The target was a PAAR domain-containing protein with the sequence: MIHTDEPIMARLGDITDHGGKIVEATPDLTDEGISIALDGHLVACPRCGGKYPIIASGRRRHNGKRIAYIGDITTCGATLVRA

The starting design was a 94-residue minibinder with the sequence: QSLEEFLRRLENGEKDFEELARAILALKAADIDDYRRPIARLFTRLMRLKGANISPEERERRLEEIIRELKALIKAVMAAIAAQKAAKKKKKQQ

Predicted starting complex, target first:
């Protein structure tokens, strides 16, 4: 079996298609030195005027919370994207 | 508010956007692996409907589809929770 795509973990500072960015992540799990975002972590959204939690849909968990991935949505409807 | 209460409201014609969003987030909070993606997709559909530039007739049709799927998901998740509880109880009695 050959995998052509690999899920990309969302990280502190990653952006959204609303022009927002992830402003909360766990300090004890990193990817290349950057903290990984989890389910419920906050994304600042200038378009929607607030901070909105991530709805993480992946199976993998860290300390009981699902890891957020690029492509996940926030409660304001923004999609996490890689800058 | 419980999943049972959300289901009752939906069966009685609840269509308020904020109530639908709260119901889907309540499903997400149950955190059942098999339903993680269907729940996320349903929330995405609801959010996309909010901003859609479509006729009132098409908006109503899509809303009815979302509500139908939401009711089905609530029932499925409630059944999954009940099955998990029963399995845990049986395992403890061994």
């Amino acid at each position: 079996m050959i995998h052509t795509d690999e899920p990309i973990m969302a990280r502190l500072g990653d952006i959204t298609d609303h022009g927002g960015k992830i402003v909360e992540a766990t300090p004890d799990l990193t990817d290349e030195g950057i903290s990984i975002a989890l389910d419920g972590h906050l994304v600042a959204c200038p378009r929607c005027g607030g901070k909105y939690p991530i709805i993480a849909s992946g199976r993998r968990r860290h300390n009981g919370k699902r890891i957020a991935y690029i492509g996940d949505i926030t409660t304001c409807g923004a999609t996490l994207v890689r800058a | 508010q419980s999943l049972e209460e959300f289901l009752r409201r939906l069966e009685n014609g609840e269509k308020d956007f904020e109530e639908l969003a709260r119901a889907i987030l309540a499903l997400k909070a149950a955190d059942i692996d098999d339903y993680r993606r269907p729940i996320a997709r349903l929330f995405t559909r609801l959010m996309r409907l909010k901003g859609a530039n479509i006729s009132p007739e098409e908006r109503e049709r899509r809303l009815e589809e979302i509500i139908r799927e939401l009711k089905a998901l609530i029932k499925a998740v409630m059944a999954a929770i009940a099955a998990q509880k029963a399995a845990k109880k049986k395992k403890k009695q061994q």

The site combined an uncharged patch (target I55, I73, T75 and G77) with a basic region (target R59, R61 and R66). The binder's second helix placed L25 and K28 against target I55, with K28 also reaching target D39, and the following loop presented D31 and D33 to the arginines. Its third helix ran from R36, beside target S57, to R48, beside target T79. All structures were computed, and every effect on binding is a prediction drawn from them rather than a measurement.

The first variant, T44->I, replaced a third-helix threonine that rested against target I73. Predicted affinity fell sharply relative to the starting design, and no reliable bound arrangement emerged. A hydrophobic partner for I73 might have seemed suitable, but the position may require a polar group.

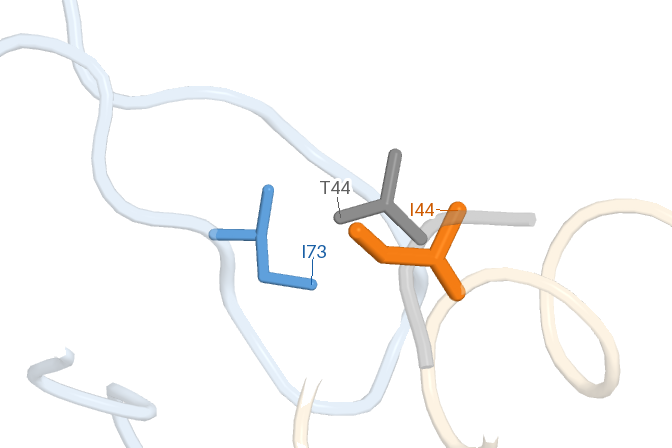
T44->I beside target I73, with the old side chain in gray, the new one in orange and target residues in blue. Throughout, dashed lines are the polar contacts of just the one model drawn; the discussion ignores those that don't recur across predictions.

T44->R altered the same contact with target I73. This variant was superior by the score and became the running best. The arginine stayed against I73 and added hydrogen bonds to target T79 and the backbone of target G71, although binder R48 lost its hydrogen bonds and binder L25 left target I55. Arginine probably suited the position because its aliphatic stem could cover I73 while its tip reached polar partners.

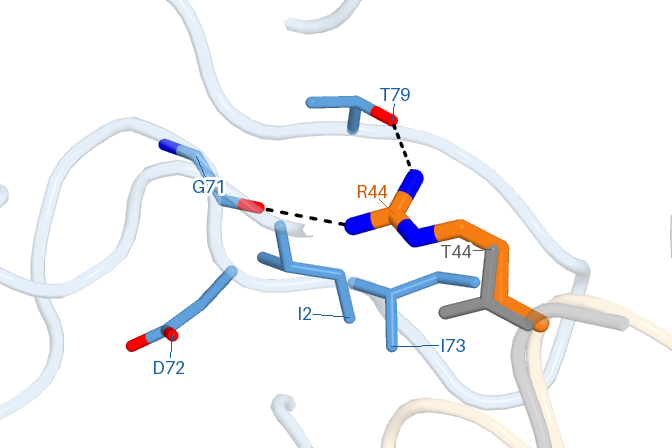
T44->R with target G71, D72, I73 and T79.

R36->E + R37->M changed two neighbours in the third helix. Binder R36 had hydrogen-bonded to the backbone of target S57 and pressed against the like-charged target R59 and R66, whereas R37 only grazed S57. The pair was expected to hurt binding severely. E36 formed a salt bridge with target R66 but lost the S57 hydrogen bond, and M37 remained peripheral. Complementary charge was evidently not enough, though neither substitution could be blamed individually.

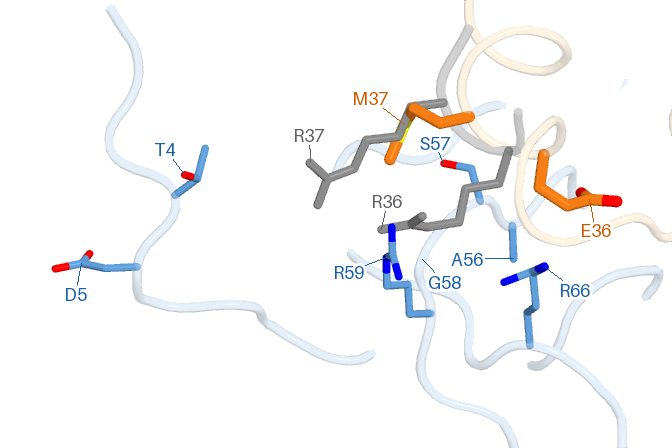
R36->E + R37->M with target S57, G58, R59 and R66.

M47->H replaced a third-helix methionine lying against target G77. The variant was far inferior by the score and could not be placed on the target with confidence. Glycine leaves the backbone exposed, and a flexible, nonpolar methionine may settle onto that surface more readily than a rigid, polar ring.

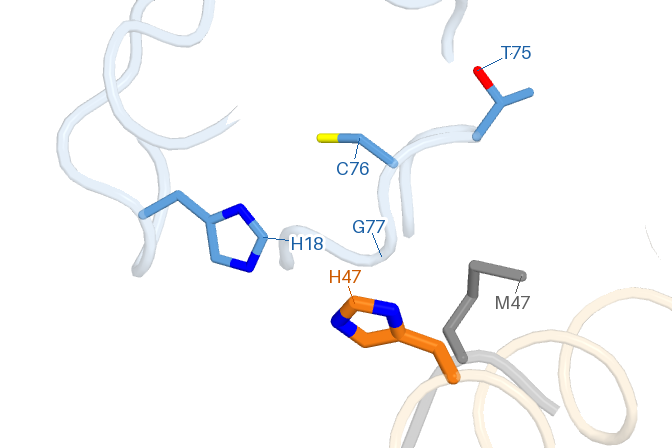
M47->H laid onto the earlier design's pose, with target T75, C76 and G77.

R36->S shortened the residue that bonded to target S57 and abutted target R59 and R66. Predicted affinity rose greatly, and the variant became the running best. Serine preserved the S57 hydrogen bond while withdrawing from both arginines. Binder D34 gained a salt bridge with target R59, binder D31 a backbone hydrogen bond to target R61, and binder R37 closer contact with S57. Removing bulk and positive charge together probably let the acidic loop settle against the basic region.

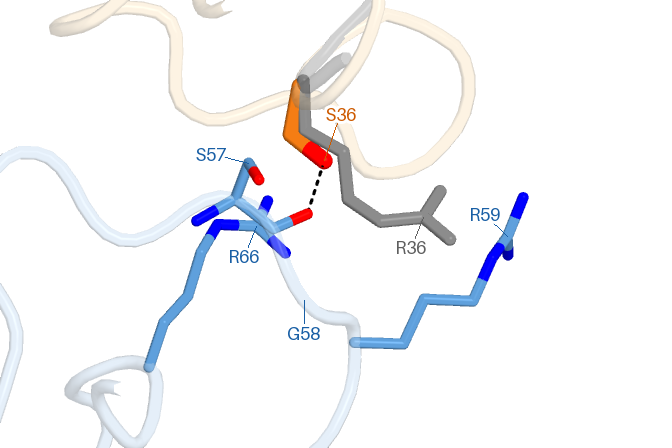
R36->S with target S57, G58, R59 and R66.

R44->E + M47->K replaced the arginine spanning target G71, I73 and T79 and the methionine then touching target C76 and G77. The score placed this variant far below the running best, and its binding mode was unresolved. Glutamate could not donate arginine's hydrogen bonds, and lysine brought charge to a nonpolar contact; either might have been responsible.

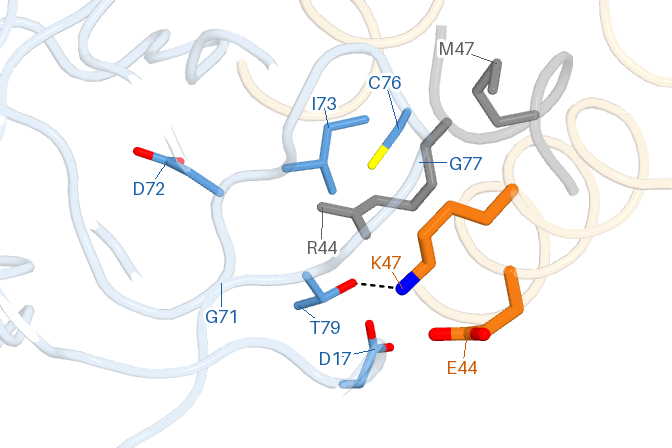
R44->E + M47->K with target G71, I73, C76, G77 and T79.

K28->H + F43->Y changed a residue in each contacting helix. K28 had formed a salt bridge with target D39 and touched target I55, while F43 had covered target I55, I73 and T75. Together they were expected to help, and both entered the running best. H28 hydrogen-bonded to D39 and still touched I55, and Y43 kept the aromatic packing while adding a hydrogen bond to the T75 backbone. Binder L25 regained I55, although binder D31 lost its backbone hydrogen bond. The tyrosine hydroxyl offered a plausible explanation, but the two contributions were not separated.

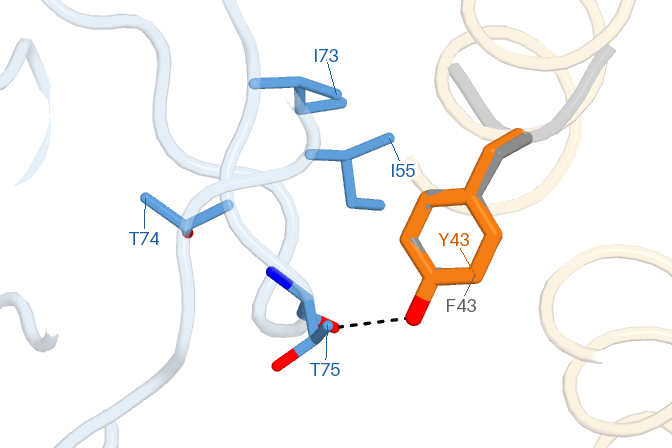
F43->Y with target I55, I73, T74 and T75.

D31->S removed a loop carboxylate that formed salt bridges with target R61 and R66. A large fall in predicted affinity followed. Serine made no persistent contact with the target, suggesting that a small polar group could not stand in for a negative charge between these arginines.

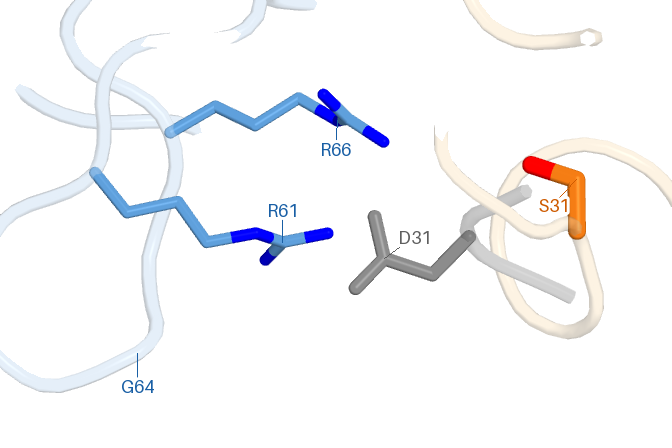
D31->S with target R61, G64 and R66.

R37->Y replaced the third-helix arginine that leaned on target S57. Predicted affinity was essentially unchanged, and the running best stood. Tyrosine only brushed S57, so the original contact had probably contributed little.

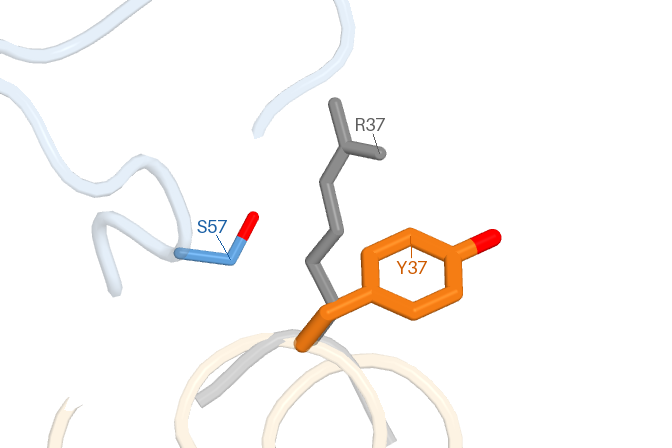
R37->Y beside target S57.

L25->V shortened the second-helix leucine that touched target I55 and T75. The variant was about level with the running best by the score and was not adopted. Valine retained only a marginal contact with T75, implying that leucine's full reach was dispensable.

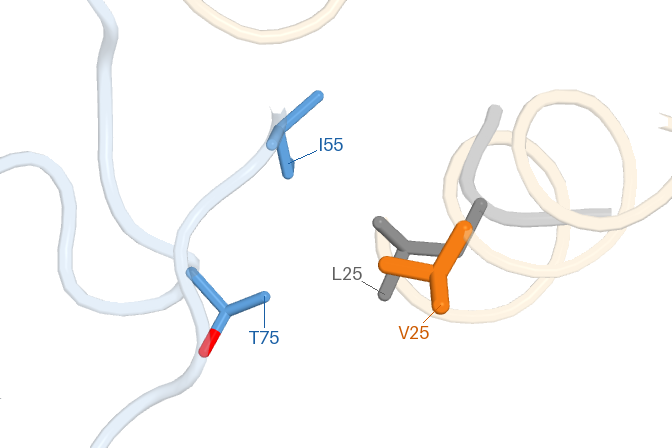
L25->V with target I55 and T75.

R59->K altered the binder's own R59, a fourth-helix residue without lasting target contact. It was expected neither to help nor to hurt, and was not kept. Lysine likewise stayed clear of the target, as was reasonable for a conservative exchange outside the interface.

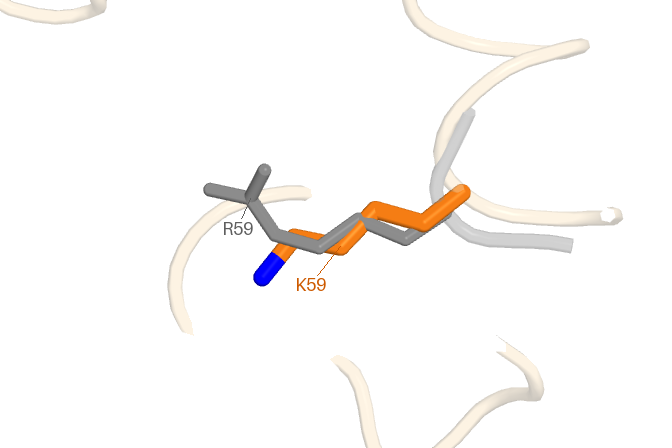
Binder R59->K, with no target residue close enough to be drawn.

L25->R + Y43->R replaced two residues that shared target I55 and T75, the tyrosine also covering I73 and bonding to the T75 backbone. Predicted affinity fell steeply, and the model offered no dependable pose. Two positive charges were probably ill suited to this uncharged patch, although their separate effects remained unknown.

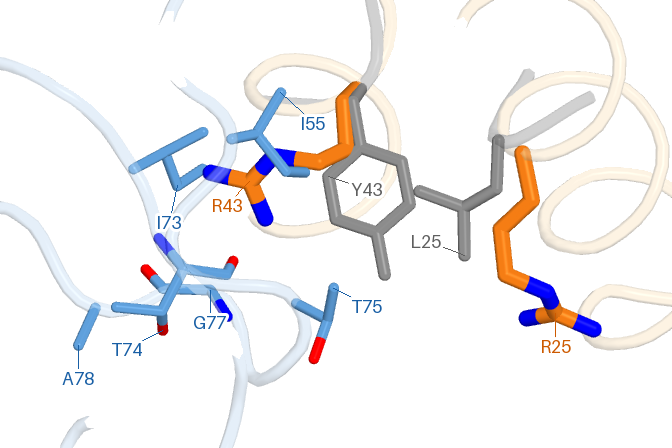
L25->R + Y43->R laid onto the earlier design's pose, with target I55, I73 and T75.

L25->H changed only the leucine against target I55 and T75. The result was inferior by the score. Histidine kept the T75 contact but not the one with I55. Since valine had also left I55 without penalty, the likelier cause was the polarity or shape of the ring.

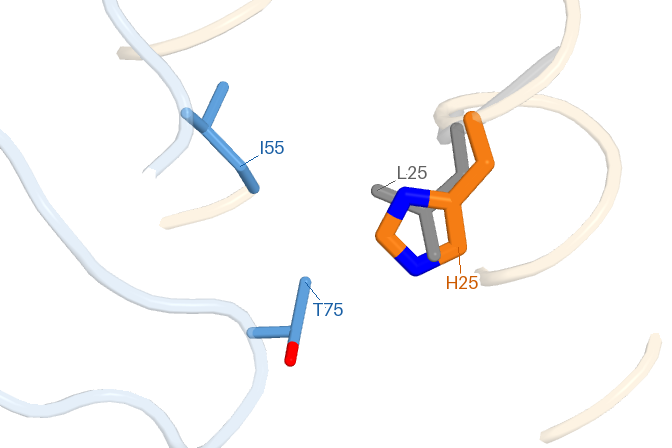
L25->H with target I55 and T75.

S36->H enlarged the serine that touched target S57 and bonded to its backbone. Predicted affinity fell. Histidine made more contacts, bonding to the backbones of target S57 and G58 and pressing on target R59 and R66. However, binder D34 lost its salt bridge, binder R37 its packing on S57, and binder R44 its hydrogen bond to target T79. The added bulk appeared to disturb the fit elsewhere.

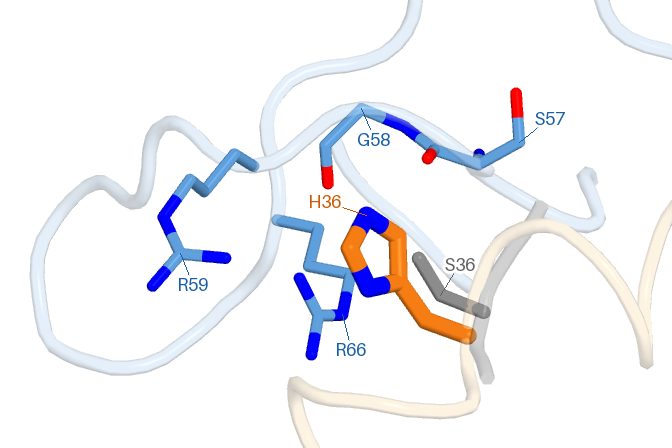
S36->H with target S57, G58, R59 and R66.

R37->L again replaced the arginine resting on target S57. The score scarcely distinguished it from the running best, which was retained. Leucine, like tyrosine, made only glancing contact, reinforcing the view that this position was permissive.

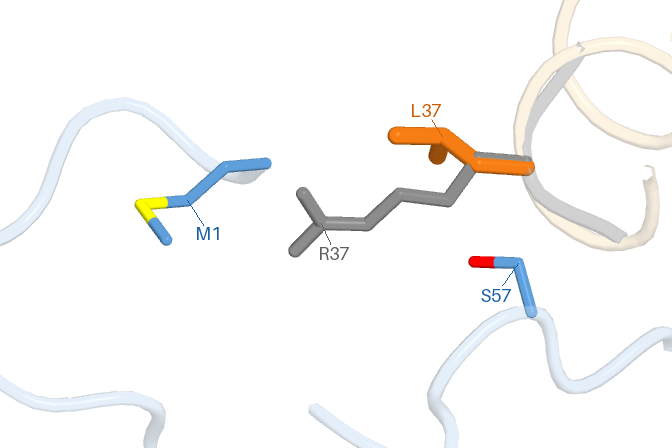
R37->L with target M1 and S57.

S36->Y + I74->Q changed the serine bonded to target S57 and a fourth-helix isoleucine away from the interface. The combination was expected to hurt considerably. Y36 bonded to the backbones of target S57, G58 and R59, while Q74 made no stable contact. Binder H28 exchanged its bond with target D39 for one with the backbone of target A56, and binder D34 and R44 lost their links to target R59 and T79, respectively. The resemblance to S36->H suggested crowding, but an effect of Q74 on the binder's fold could not be excluded.

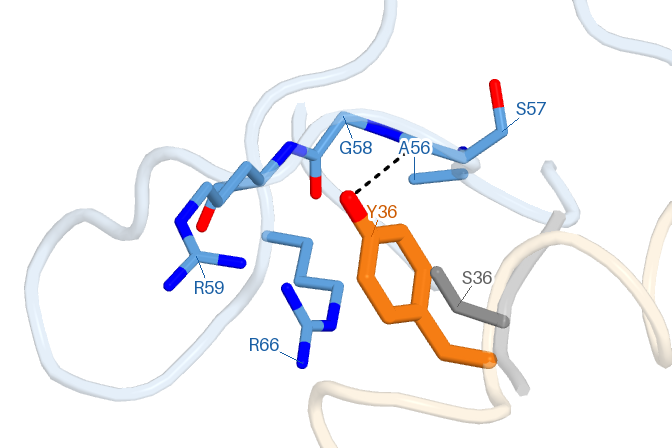
S36->Y with target A56, S57, G58, R59 and R66.

H28->Y replaced the histidine that bonded to target D39 and touched target I55. This variant proved far inferior by the score. Tyrosine kept both interactions and added packing on D39 and target A56, along with a hydrogen bond to the A56 backbone. The contacts did not explain the decline, although the larger ring may have been hard to accommodate.

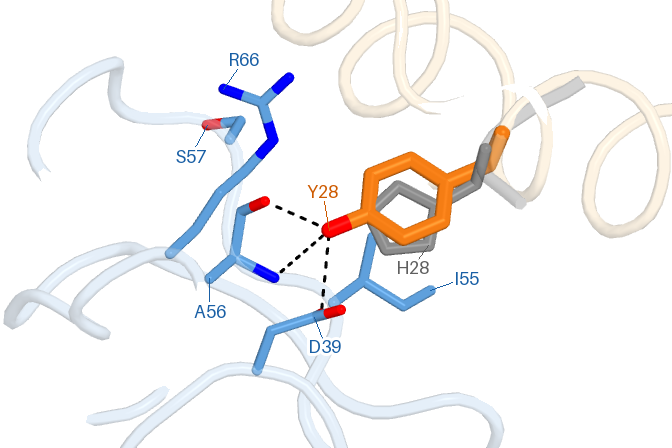
H28->Y with target D39, I55 and A56.

D34->Q neutralized the loop aspartate paired with target R59. Predicted affinity held roughly steady, and the substitution was not carried forward. Glutamine had no sustained target contact, so this salt bridge seemed much less important than those of binder D31.

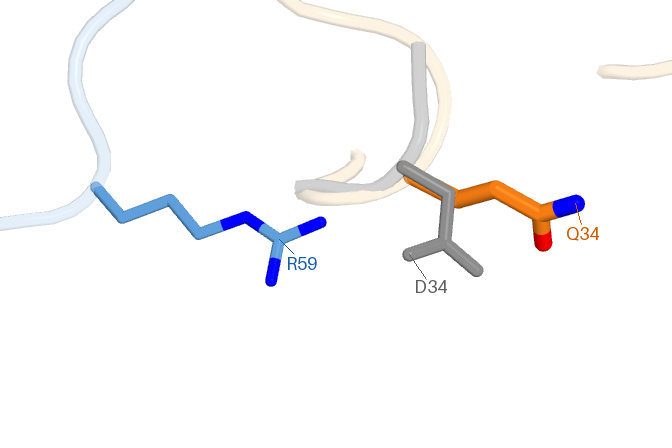
D34->Q beside target R59.

The best design overall carried K28->H + R36->S + F43->Y + T44->R. It was far superior to the starting design by the score, and its interface was predicted with confidence. Its sequence was: QSLEEFLRRLENGEKDFEELARAILALHAADIDDYSRPIARLYRRLMRLKGANISPEERERRLEEIIRELKALIKAVMAAIAAQKAAKKKKKQQ

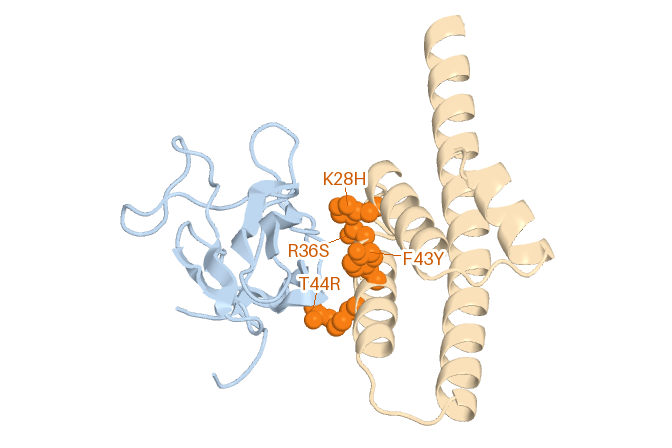
The final complex, with the target in pale blue, the binder in pale orange and side chains differing from the start as orange spheres.

In the target's basic region, the predictions favored an acidic binder loop beside a small residue. Binder D31 needed its charge against target R61 and R66; D33 engaged the same pair but was never varied, and D34 was dispensable. Position 36 was best served by serine, which bonded to the backbone of target S57 without crowding the arginines. Every variant with a larger residue there fared worse than its serine counterpart or its parent, even when it added hydrogen bonds or a salt bridge. Position 37 tolerated quite different side chains.

Around target I55, I73, T75 and G77, the predictions favored an aliphatic residue at binder position 25, an aromatic one at 43 and methionine at 47. Tyrosine at 43 was preferred in combination with histidine at 28, which supplied a hydrogen bond to target D39. Position 44 favored arginine, a long donor able to cross target I73 and reach G71 and T79. The choices to avoid were isoleucine at 44, histidine at 25 or 47, tyrosine at 28 and, on the evidence of paired substitutions only, new charges at 25, 43 and 47 or an acid at 44.